Interviewer: An exposed loop leucine, touched by two binder helices, marks this site on a hydrogenase maturation protease from an Acidobacteriota bacterium. The target sequence is: MTTAIYGIGNILMGDDGAGPAVIRHLSAHYTLGDGAVLEDLGTPSLDLPSYLIGYDKVVFIDAVAADAPPGTIRVYSRDEITAVAPGIRISPHEPSINDALIILDFAGNAPRDVVLVGIVPETLDGGIALSQAVADAVPRAAEVVMRELQFLM

The starting minibinder, 83 residues long, is: PYYVEVEKDGDVAYLFLRDPDGNLLQSAELPFDPASLRDPDELMRLRMLAGALAAQLLIDNGITDHATRRRIFREARESFDAN

How do they meet?

Designer: That leucine is the target's L46. Binder helix 2 also covers target P95 and I103, while helix 3 runs past D47, S50 and Y55. All structures and binding effects here come from computation, not measurement.

Interviewer: If the binder substitutions L53M and R70G were adopted, would they be worth keeping?

Designer: No, predicted binding declines sharply. Position 53 loses target A107. Binder R70 bonds to target Y6 and E39 and lies against S50 and Y51, whereas glycine only grazes S50 and may loosen helix 3. Either substitution could be responsible.

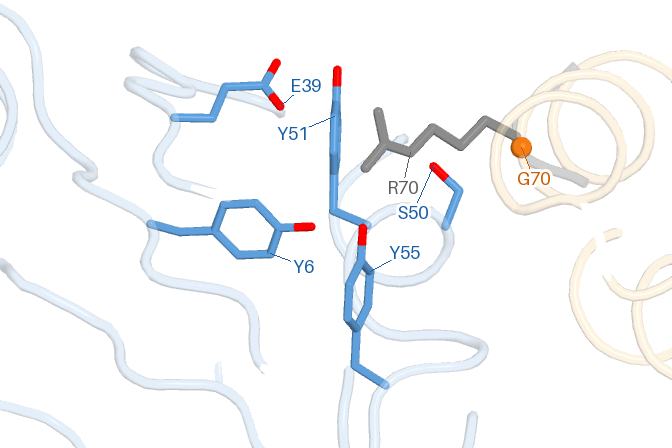
R70G beside target Y6, E39, S50 and Y51, with the old side chain gray, the new orange and target residues blue. These views use one predicted model apiece and draw its polar contacts as dashes; the description keeps to bonds found in a majority of the models.

Interviewer: How's binding affected by P40E and D41R?

Designer: Positively, in the prediction, so this candidate becomes the parent, the design that further substitutions build on. On helix 2, R41 gains a salt bridge to target D99, plausibly helping by turning a like charge into an opposite one. Position 40 has no steady contact either way.

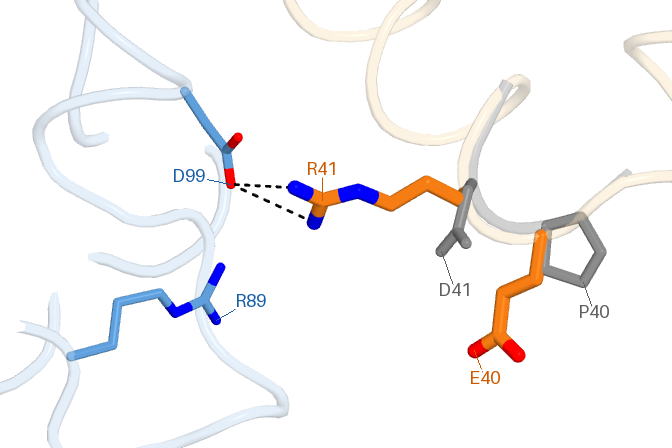
D41R and P40E with target R89 and D99.

Interviewer: Would A52K and A55K strengthen the binder's grip?

Designer: No, they greatly weaken the predicted grip, leaving no reliable pose. In the parent, A52's backbone hydrogen-bonds to target N109, and A55 brushes target I53. Long, charged lysines may not fit where helix 2 comes so close.

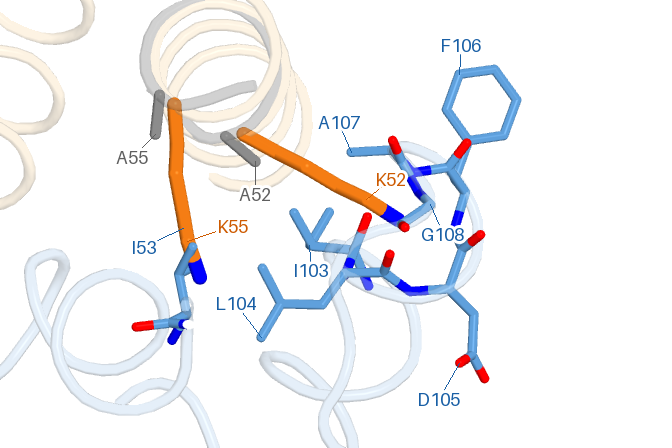
A52K and A55K overlaid on the parent's pose, near target I53, L104 and A107.

Interviewer: Does the candidate with H66T and F73R outperform the parent?

Designer: No, it is predicted to underperform badly, with no dependable placement. On helix 3, H66 rests on target G54 and Y55, and F73 on target D47, P49 and S50. Losing those rings probably costs packing, though their effects aren't separated.

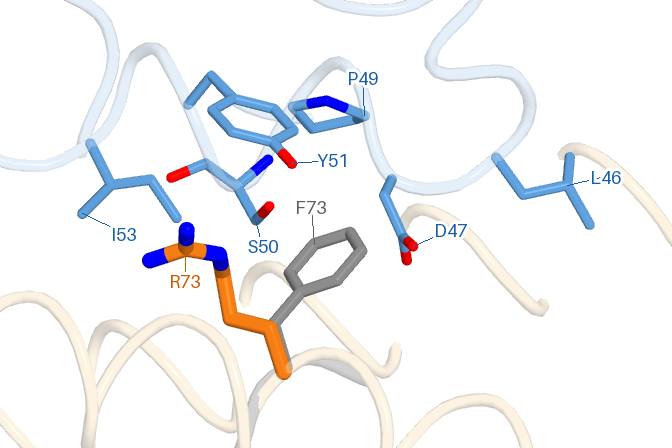
F73R overlaid on the parent's pose, near target D47, P49 and S50.

Interviewer: After R47M and L49M, does the binder bind more or less avidly?

Designer: More avidly, the prediction suggests, and both join the parent. Position 47 still only skims target L46, while M49 keeps leucine's contacts with target I103 and F106. Binder L30 and L53 now also meet F106, so that hydrophobic patch may be better covered.

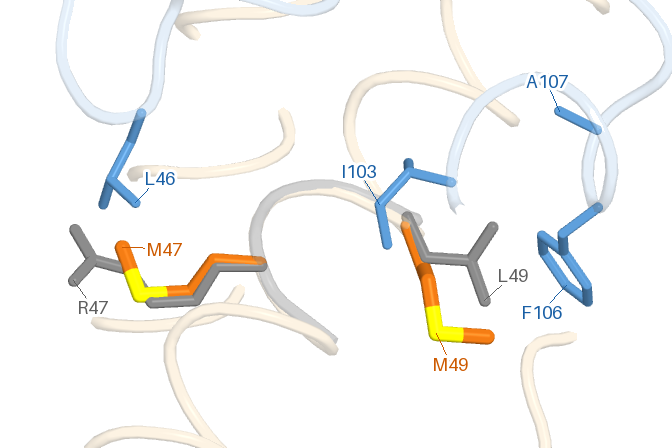
L49M and R47M with target L46, I103 and F106.

Interviewer: Can you tell me whether the candidate with R41H and M47W binds less or more avidly than the parent?

Designer: Less avidly, as modelled. Tryptophan settles against target L46, but the shorter, mostly neutral histidine loses the salt bridge to target D99. That loss may outweigh the packing, or tryptophan's bulk may carry its own cost.

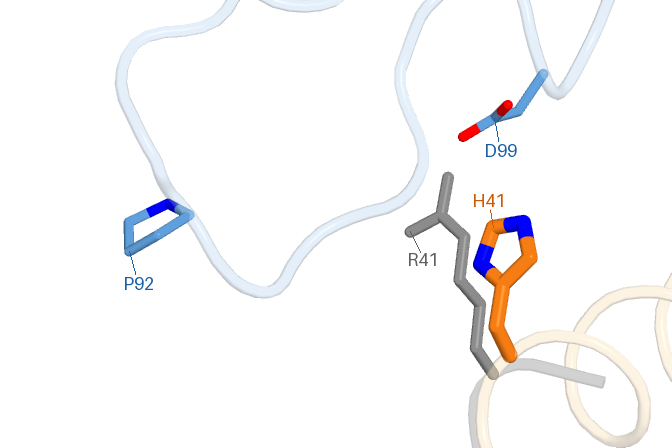
R41H with target P92 and D99.

Interviewer: Would R45I and H66R be worth keeping?

Designer: Not especially; predicted binding barely changes, so the parent stays. Isoleucine leans on target I103, which the old arginine hardly reaches. R66 hydrogen-bonds to target Y55 but gives up histidine's packing on G54, perhaps an even trade.

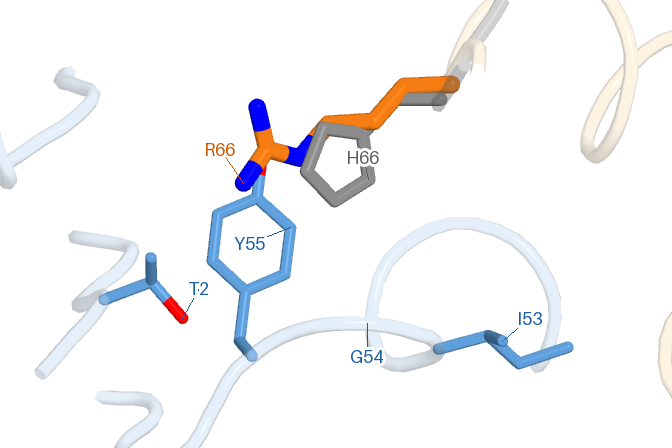
H66R with target G54 and Y55.

Interviewer: How do R69Y and E75Q affect binding?

Designer: Favorably, by prediction, and both carry forward. Tyrosine on helix 3 covers target I53 and G54, which arginine only brushes; a broad ring probably suits this uncharged stretch of loop. Position 75 stays out of steady contact. Binder A55 now packs against I53 and H66 bonds to G54's backbone, while R70 loses target Y6 and E39, suggesting those links are dispensable.

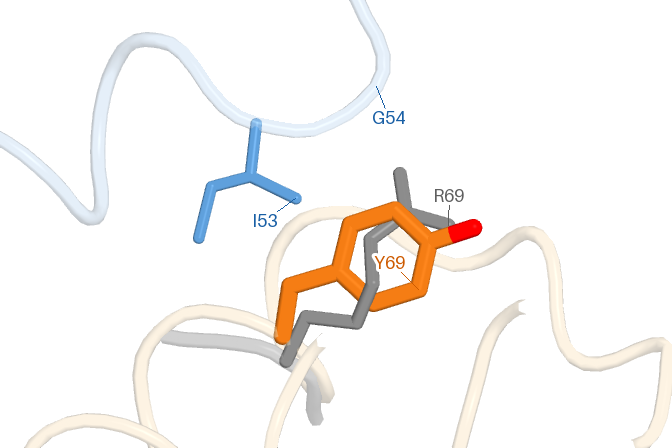
R69Y with target I53 and G54.

Interviewer: Would Q56H and H66Y tighten the hold?

Designer: No, the modelled hold is far weaker, and the binder shifts. Hydrogen bonds to target N109 and G54 vanish, and neither new residue finds a steady partner. Binder E40 and M44 also leave target H93, so the disruption spreads.

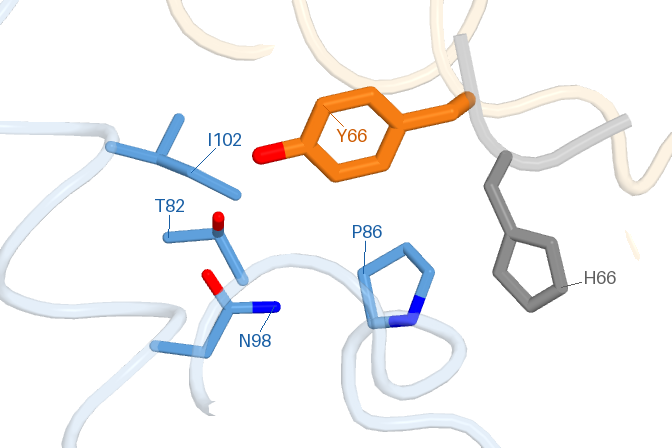
H66Y with the parent overlaid on the candidate's pose, near target T82, P86, N98 and I102.

Interviewer: Does the candidate with A55E and I59V outperform the parent?

Designer: No, its computed binding is much worse. E55 still meets target I53, while V59 loses a faint touch on target N109. Binder Y69 slips off target G54 and H66's hydrogen bond moves to I53, although R70 regains its polar links. A charge pressed against hydrophobic I53 may be the cost.

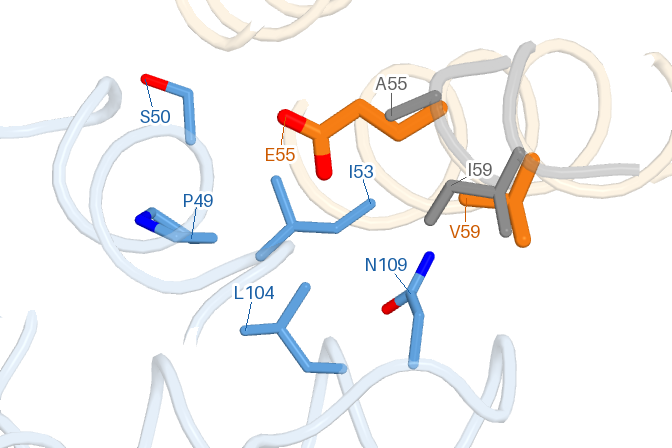
A55E and I59V with target I53, L104 and N109.

Interviewer: After M48L and H66P, is binding more or less avid?

Designer: Apparently neither; predicted binding looks unchanged, and the parent stands. Leucine keeps target L46, P95 and I103 but misses P49. Proline keeps target Y55 but loses G54. Gains elsewhere, including binder R41 pairing again with target D99, may compensate.

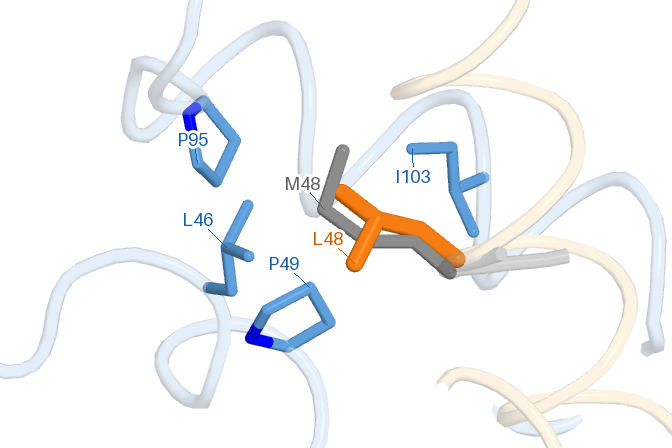
M48L with target L46, P49, P95 and I103.

Interviewer: Does the candidate with Q56F and R74Q bind less or more avidly than the parent?

Designer: Less avidly, by prediction. Phenylalanine cannot supply glutamine's hydrogen bond to target N109, and neutral Q74 loses the salt bridge to target D47. Either polar loss could matter.

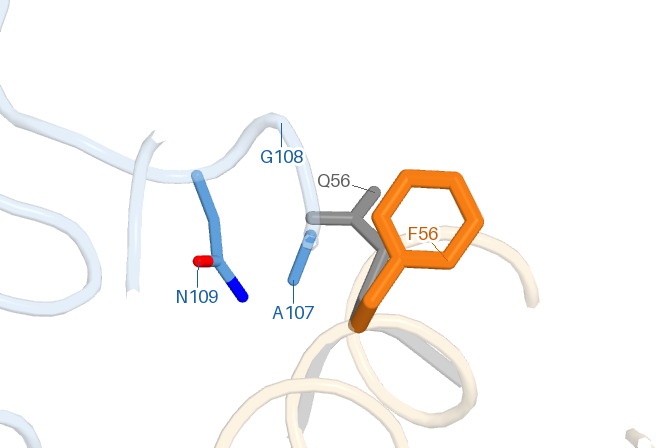
Q56F with target A107, G108 and N109.

Interviewer: If F73L and R77E were adopted, would they deserve to stay?

Designer: No, predicted binding falls steeply, and the pose becomes uncertain. The parent's F73 covers target P49 and S50, while its R77 lies on target L46 and pairs with D47. Glutamate would probably repel that aspartate, and leucine offers less surface than a ring.

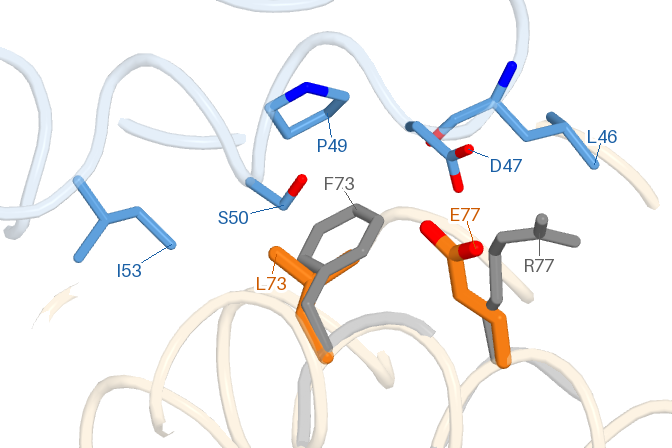
F73L and R77E overlaid on the parent's pose, near target L46, D47, P49 and S50.

Interviewer: How's binding affected by H66K and F73Y?

Designer: It isn't, really, in the prediction, so neither is kept. Tyrosine preserves the ring's packing and adds a hydrogen bond to target L46's backbone. Lysine still rests on target G54 and Y55 without histidine's hydrogen bond, and contacts with target H93 lapse, possibly cancelling any gain.

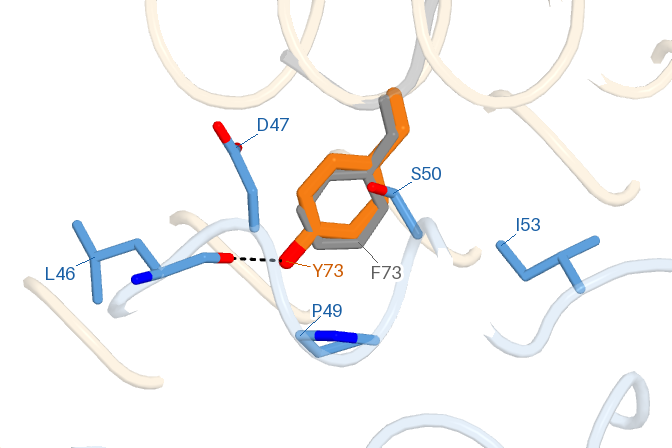
F73Y with target L46, P49 and S50.

Interviewer: Would M47Q and Y69F strengthen the grip?

Designer: No, modelled binding stays roughly level, and the parent remains. Position 47 is still marginal to target L46. Phenylalanine covers target I53 and G54 as tyrosine does, suggesting the ring matters more than the hydroxyl.

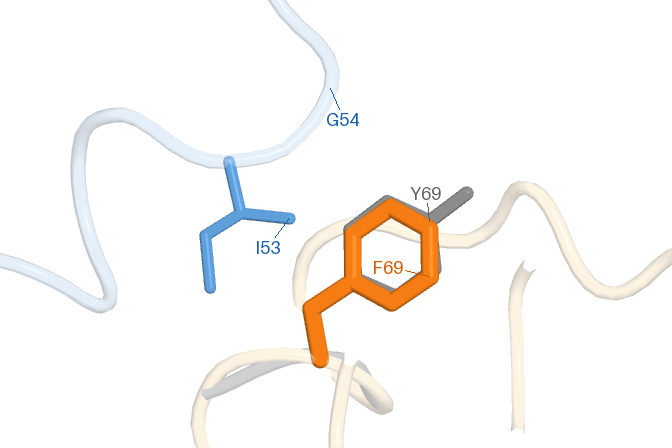
Y69F with target I53 and G54.

Interviewer: Does the candidate with E40Q and R45L outperform the parent?

Designer: No, they are predicted to perform alike, so neither substitution stays. Leucine makes fuller contact with target I103 than arginine does, and binder R41 pairs with target D99, but positions 40 and 44 lose target H93. These changes may balance.

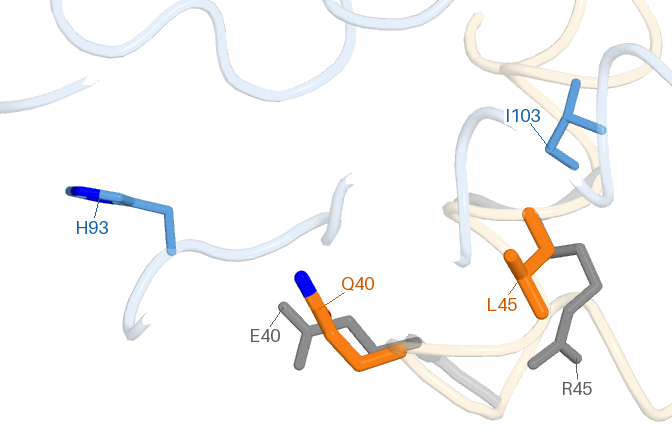
R45L and E40Q with target H93 and I103.

Interviewer: Which design is best overall?

Designer: The one carrying P40E, D41R, R47M, L49M, R69Y and E75Q, predicted to bind far better than the start, with a confidently modelled interface. Its sequence is: PYYVEVEKDGDVAYLFLRDPDGNLLQSAELPFDPASLRDERELMRLMMMAGALAAQLLIDNGITDHATYRRIFRQARESFDAN

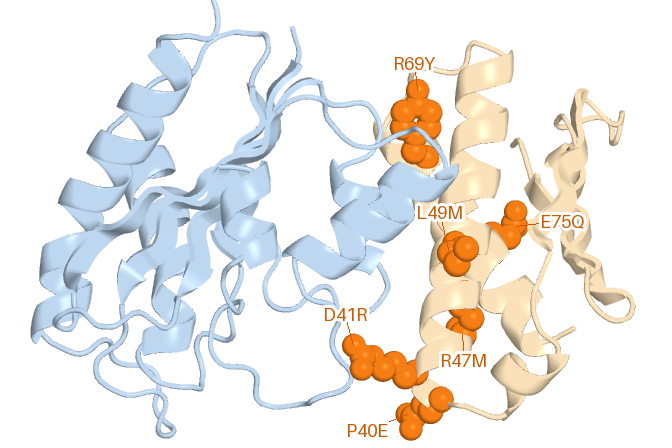
The whole final complex, target pale blue and binder pale orange, with side chains that differ from the start as orange spheres.

Interviewer: What does this target want from a binder?

Designer: On helix 2, the predictions favor hydrophobic side chains at 44, 48 and 49 over target L46, P95, I103 and F106, small residues at 52 and 55, and glutamine at 56 for target N109. Arginine at 41 may help, though its bridge to target D99 comes and goes and is absent from the final model.

On helix 3, they favor aromatic rings at 69, over target I53 and G54, and at 73, over P49 and S50. Arginines suit 70, along target S50 and Y51, and 74 and 77, beside D47. Binder positions 45, 47 and 66 accept some variety.

Because substitutions come in pairs, individual blame is an inference. Still, the predictions argue against charges at 52 and 55, glycine at 70, an acid at 77, and losing either the hydrogen bond at 56 or the ring at 73.